# Nanobody side chains at the interface with ThiS

The target was thiamine biosynthesis protein ThiS from Spirochaetota.

Target sequence: MRLKMNIKVNGEIIEIEENLSLIQFLQNKNIPEKKIIIEKNKTILSDLNAFLKEGDVLEIIRLVGGG

Starting nanobody, numbered sequentially along the chain: QVQLVESGGGLVQAGDSLRLSCAASGRTDDILLRAWFRQAPGKEREFVAAILWSAGITYYADSVRGRFTISKDNAKNTVNLRMNSLKSEDTAIYYCAAITRGGLKDIEDPESYPYWGQGTQVTVSS

Backbone model:
């Protein structure tokens, strides 16, 4: 049985598997890692291999607008 | 909840410099991004520059990169735009805008910004 945890992404609570990395989360949600900035818990997160944990708050910002 | 007030607009000649300021008040702790947009007569409002408030990371539209500088003053809760080498094409109303945390965020899309100032006119004569 895989353990689950909750994170908040752009204001929405999402249930994910424990020990999921940021890059795995982006891939699972089909979010391209190019041209984004991620703030985790009010700190810029530059390492996409960093692991997410219960209660993390992510703000995902797209840098390239409608083109 | 958040009030933004621009200042510093005016009439200048091509080649001149000008500095805009935007002071924030109210519940500003939750501001993620502050930005400048501009709207020239007959055109849509367009992105100029943005700064991520926590880290000071800046982003610029191609048309102003190298000429304009966005900066923050945490003590005065103010975002600034220094505009060098102004051209007649820079003539516009300049708006300060802010995004708080939560919700959809596209840095260049005005629809992502819930808070706006009143705008300040910049006119560049040749």

All structures here were computed, so every effect on binding is a prediction rather than a measurement.

## CDR3 along the target's C-terminal region

In a word, the predicted effect of Asp106Gln was neutral. In the binder's CDR3, Asp106 had formed a salt bridge with target Arg62, whereas glutamine lay against Arg62 and Val64. The new packing may have offset the lost charge pair. The change was not kept.

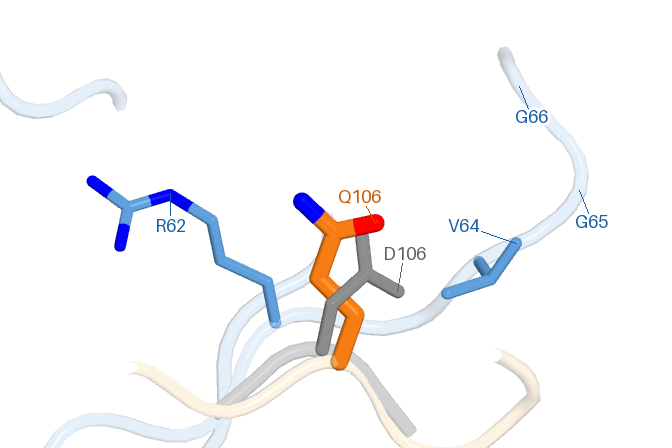
Asp106Gln, with the old side chain in gray, the new one in orange, and target residues Arg62, Val64, Gly65 and Gly66 in blue. Each close-up shows one of several predicted models, with close polar atoms joined by dashes; the text goes by what most predictions agree on, which may be fewer bonds.

Per the model, Gly102Leu probably impaired recognition of the target. The backbone of Gly102 in CDR3 had hydrogen-bonded to target Glu59, and the mutant could not be placed reliably. Glycine fits tight spaces and unusual backbone angles, either of which may have mattered here, and it stayed.

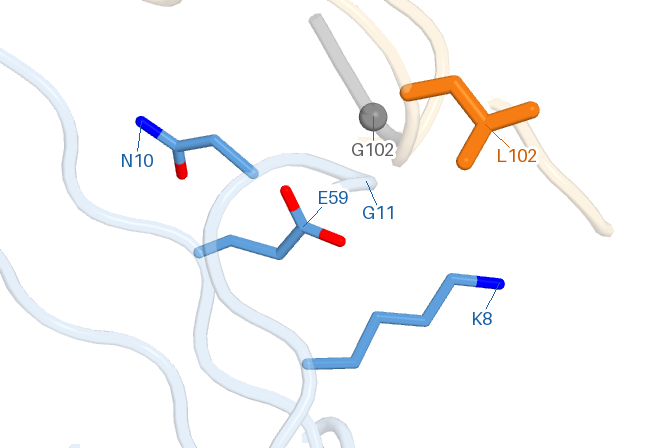
Gly102Leu beside target Lys8, Asn10, Gly11 and Glu59.

After Ile107Pro, the binder was predicted to bind more loosely. Ile107 in CDR3 had made a main-chain hydrogen bond with target Arg62 and rested on Leu63. Proline touched target Ile61 instead, and contacts shifted in CDR1 and CDR2. Proline has no amide hydrogen and restricts the backbone, which plausibly cost it the hydrogen bond. It was discarded.

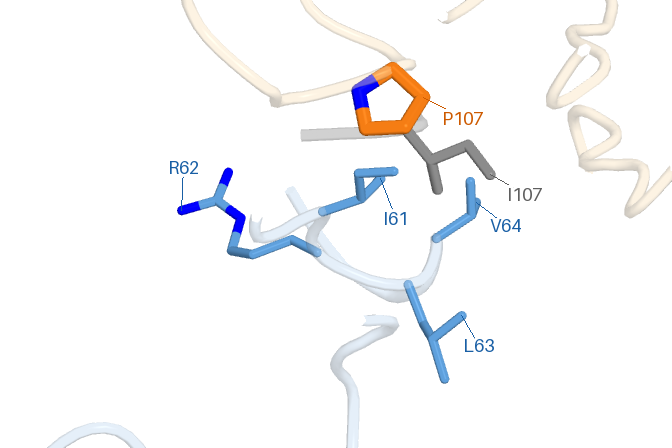
Ile107Pro with target Ile61, Arg62, Leu63 and Val64.

## CDR3 and CDR1 around target Glu39, Glu59 and Ile61

Carrying Arg101Asn, the nanobody was expected to be a weaker binder than the parent sequence. Arg101 in CDR3 had formed a salt bridge with target Glu39 while lying against Lys42 and Glu59. Asparagine is short and uncharged, so it presumably could not do the same, although the mutant's pose was too uncertain to tell. Arginine was retained.

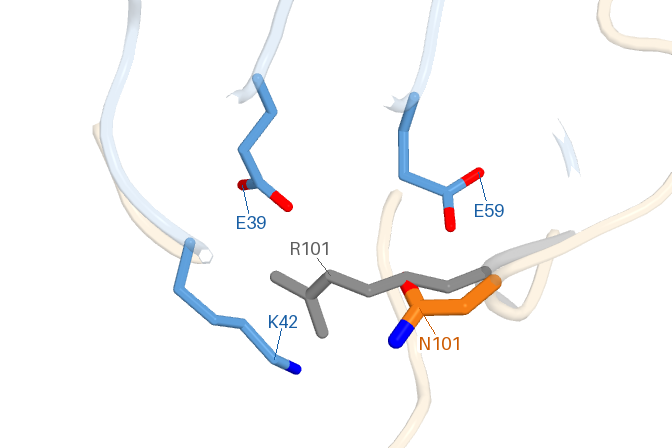
Arg101Asn near target Glu39, Lys42 and Glu59.

The Leu32Phe mutant's predicted affinity sank below that of the parent sequence. Leu32 in CDR1 had made a hydrophobic contact with target Ile61. A rigid aromatic ring may have fitted that space poorly, but no dependable pose emerged to show it, and leucine stayed.

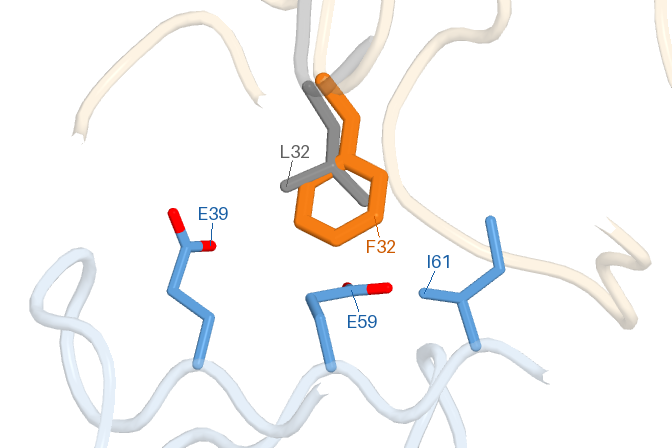
Leu32Phe with target Glu39, Glu59 and Ile61.

Summed up briefly, the prediction for Arg101Met was far worse. Methionine offered a long, flexible chain but no charge to replace arginine's salt bridge to target Glu39, suggesting that length alone was insufficient. With no trustworthy pose for this rejected mutant, the size of the drop went unexplained.

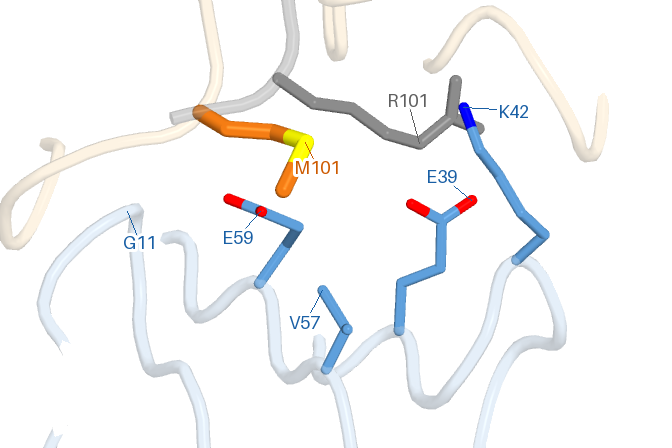
Arg101Met among target Gly11, Glu39, Lys42, Val57 and Glu59.

According to the model, Arg101Lys probably weakened recognition of ThiS. Lysine preserved the positive charge that had paired with target Glu39, yet the complex could not be modeled with confidence. The site therefore seemed to need arginine's reach or its flat guanidinium group, which can donate several hydrogen bonds. The parent sequence was unchanged.

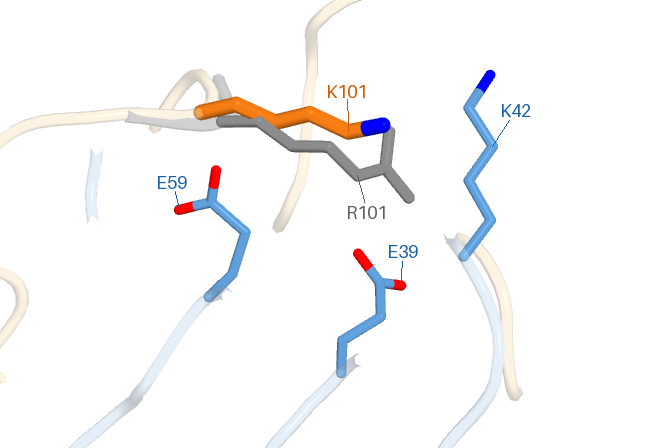
Arg101Lys beside target Glu39, Lys42 and Glu59.

After Leu33Phe, the modeled binder likely bound as before. Both side chains at this CDR1 position touched target Ile61. Around them, binder Leu52 and Leu104 gained contact with Ile61 while Leu32 lost it, and Leu52 left target Ile44. A hydrogen bond appeared between binder Asp29 and target Lys42, while that between binder Gly103 and target Asn10 disappeared. These exchanges apparently balanced, and the change was not adopted.

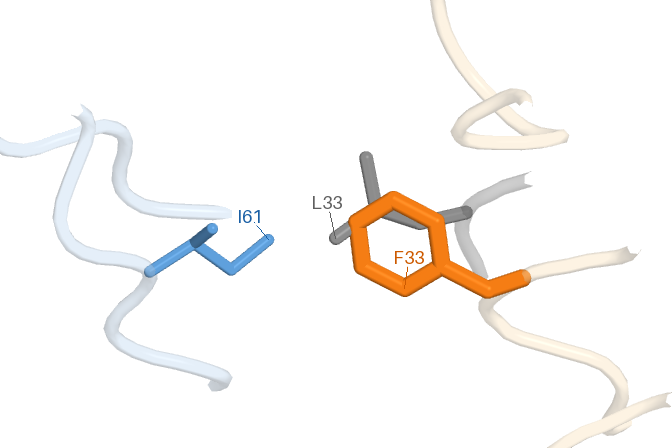
Leu33Phe next to target Ile61.

With Leu33Pro, the nanobody was computed to be a weaker binder than the parent sequence. Position 33 lost its hold on target Ile61 and found no lasting partner, while binder Leu52 moved from target Ile44 to Ile37 and Ile61. Proline may have lacked the reach of leucine and phenylalanine, or distorted CDR1. Leucine remained.

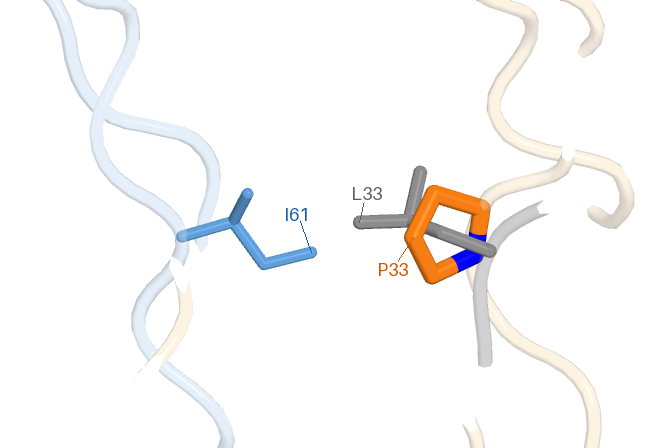
Leu33Pro next to target Ile61.

## The hydrophobic surface at target Ile44 and Leu63

The Ala55Gly mutant's predicted affinity stayed level with that of the parent sequence. Ala55 in CDR2 had touched target Ile44, and glycine made no consistent contact. The methyl group thus appeared to contribute little in this background, and the change was not carried forward.

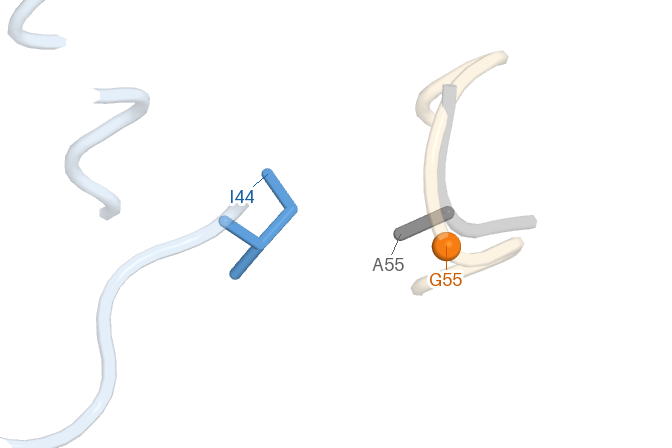
Ala55Gly near target Ile44.

The one-word forecast for Ile107Leu was neutral. Like isoleucine, leucine made the main-chain hydrogen bond with target Arg62 and sat against Leu63. Where the aliphatic side chain branched seemed unimportant, and the parent sequence kept isoleucine.

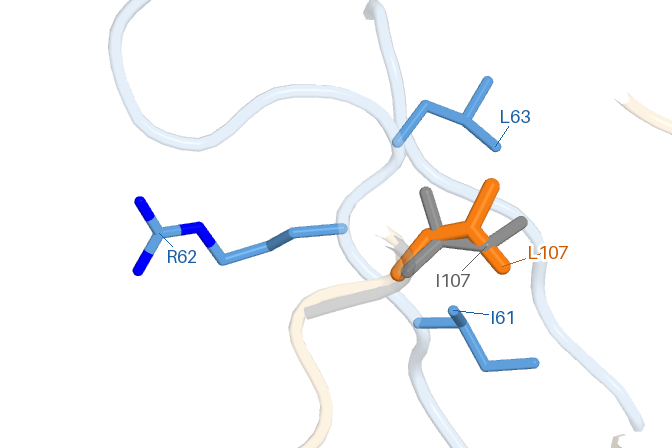
Ile107Leu with target Ile61, Arg62 and Leu63.

Per the model, Ile107Lys probably harmed recognition of the target. Unlike proline, lysine could in principle keep the backbone bond to target Arg62, but it would bring a charge to where isoleucine had met nonpolar Leu63. That mismatch was only an inference, since the mutant's placement was uncertain. The change was dropped.

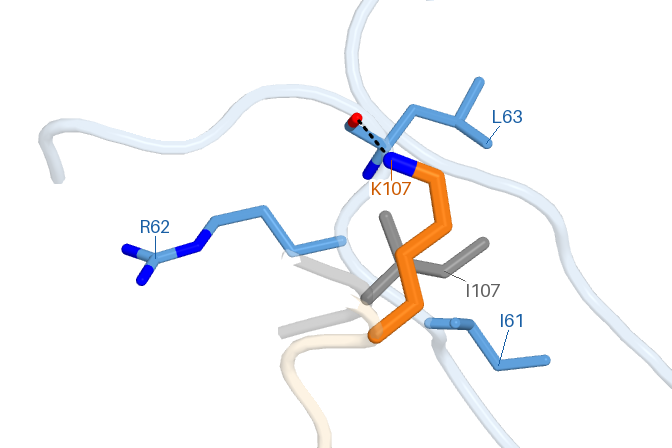
Ile107Lys with target Ile61, Arg62 and Leu63.

After Ile57Phe, the binder was predicted to bind tighter. Ile57 in CDR2 had reached only target Ile44, whereas phenylalanine spanned Ile37 and Ile44. The broader ring plausibly covered more of this hydrophobic patch.

Other binder residues adjusted too. Leu52 moved from target Ile44 to Ile61, Tyr59 gained a hydrogen bond to the backbone of target Leu63, and Ser54 lost one to target Glu39. The charge of Arg101 also no longer sat close to that of target Lys42, which may have eased repulsion. This mutant became the parent sequence.

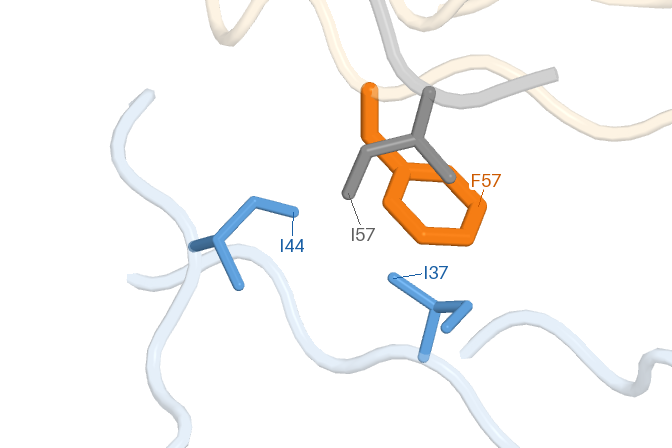
Ile57Phe beside target Ile37 and Ile44.

## Charged positions in CDR3

Carrying Arg101Asp, the nanobody was expected to be a far weaker binder than the new parent sequence. Aspartate lost arginine's contacts with target Glu39, Lys42 and Glu59 and only grazed Asn10. Despite some new contacts elsewhere, binder Gly102 and Lys105 lost their polar links to target Glu59, and binder Asp106 lost its salt bridge to Arg62. The target's glutamates probably repelled the added negative charge and displaced the loop. The change was rejected.

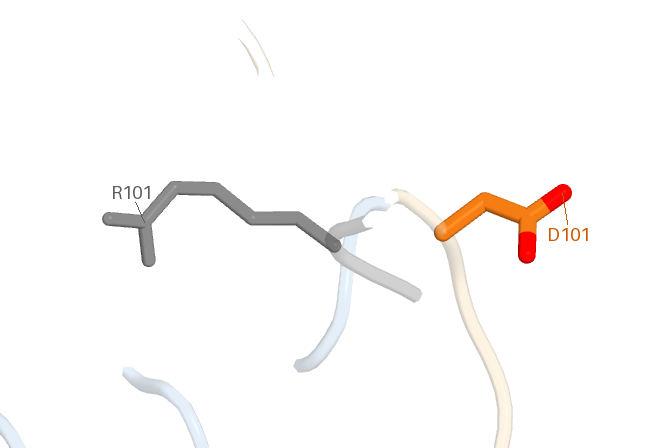
Arg101Asp, with the old binder laid onto the new pose and no target residue near enough to draw.

The Asp106Val mutant's predicted affinity rose above that of the parent sequence. Valine gave up the salt bridge to target Arg62 but still lay against that residue and also reached Val64. Binder Glu108 gained a main-chain hydrogen bond with target Leu63 and a contact with Val64. Binder Lys105 gained a hydrogen bond to target Asn10, while binder Tyr59 lost its bond to Leu63.

Glutamine had touched the same target residues without benefit, though in the earlier background. Valine favors an extended backbone, so it may have helped CDR3 pair further along the target chain. Val106 joined Phe57 in the parent sequence.

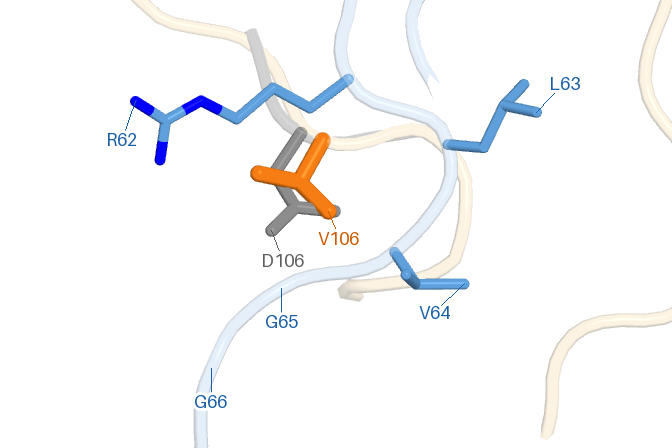
Asp106Val alongside target residues Arg62 through Gly66.

## CDR2 and CDR3 beside target Lys42, Thr43 and Glu59

In a word, the computed outcome of Ala55Ser was worse. In this parent sequence, Ala55 touched target Thr43 and Ile44, and serine kept only Ile44. Since glycine had earlier been tolerated, the cost may have come more from a hydroxyl beside a nonpolar surface than from lost packing. Alanine stayed.

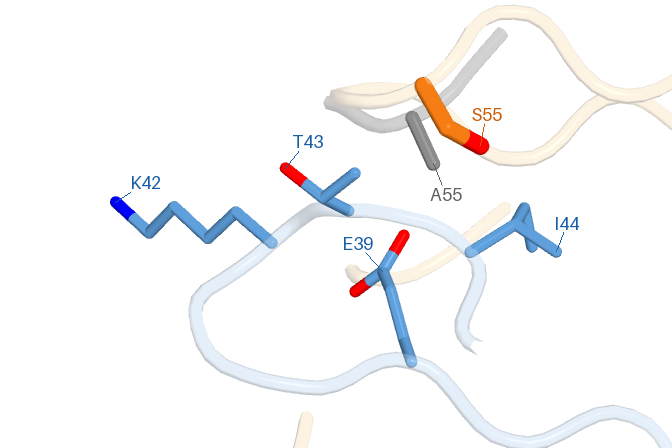
Ala55Ser near target Glu39, Lys42, Thr43 and Ile44.

By the model's account, Lys105Ser probably left recognition intact. Serine lost lysine's hydrogen bond to target Asn10, its salt bridge to Glu59 and its packing against Glu59 and Ile61. Only the main-chain bond with target Arg62 survived, suggesting that this CDR3 position worked mainly through its backbone. The change was not kept.

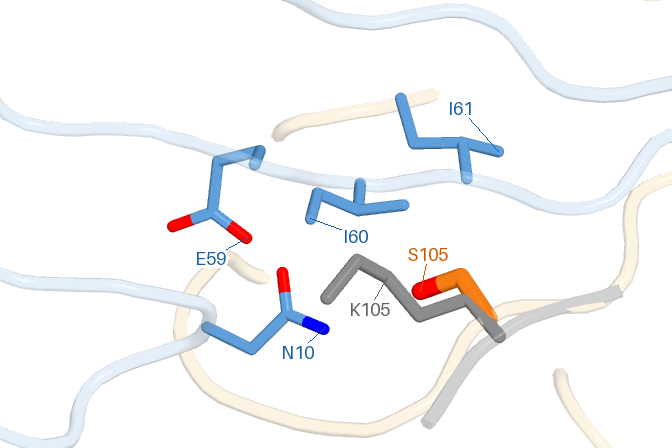
Lys105Ser with target Asn10, Glu59, Ile60 and Ile61.

After Ser54Phe, the binder was predicted to bind much as before. Both residues at this CDR2 position leaned on target Lys42, although binder Arg101 lost its own contact with that lysine. The ring seemed to find room without finding a new partner, and serine was retained.

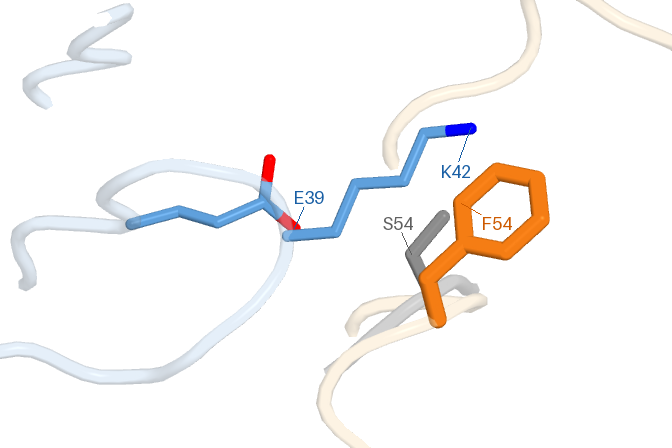
Ser54Phe beside target Glu39 and Lys42.

## The whole interface

The best design carried Ile57Phe and Asp106Val. It was predicted to be far better than the starting nanobody, with moderate confidence in its modeled interface.

Final sequence: QVQLVESGGGLVQAGDSLRLSCAASGRTDDILLRAWFRQAPGKEREFVAAILWSAGFTYYADSVRGRFTISKDNAKNTVNLRMNSLKSEDTAIYYCAAITRGGLKVIEDPESYPYWGQGTQVTVSS

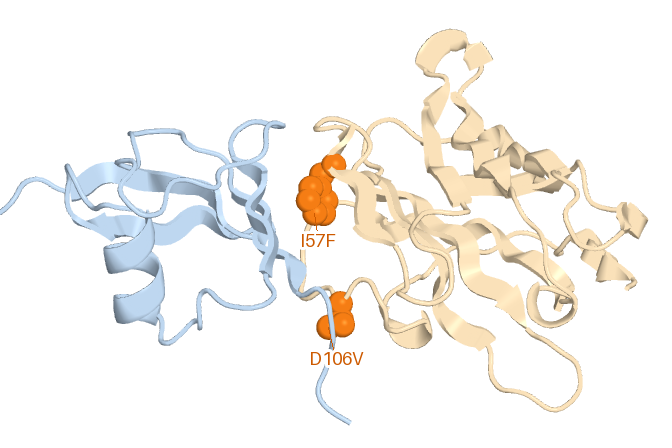
The final complex, with the target in pale blue, the binder in pale orange, and the Ile57Phe and Asp106Val side chains as orange spheres.

The predictions favored a CDR3 whose backbone paired with target Asn10, Arg62 and Leu63, anchored by Arg101 against target Glu39 and Glu59. Within that loop they preferred glycine at 102, valine at 106 and isoleucine or leucine at 107. In the other binder loops they favored phenylalanine at 57 over target Ile37 and Ile44, leucine at 32 against target Ile61, leucine or phenylalanine at 33, and alanine or glycine at 55. Binder positions 54 and 105 each tolerated a very different side chain.

The predictions argued against proline at binder positions 33 and 107, phenylalanine at 32, leucine at 102, serine at 55 and lysine at 107. Above all, they disfavored every tested replacement of Arg101, especially methionine and aspartate.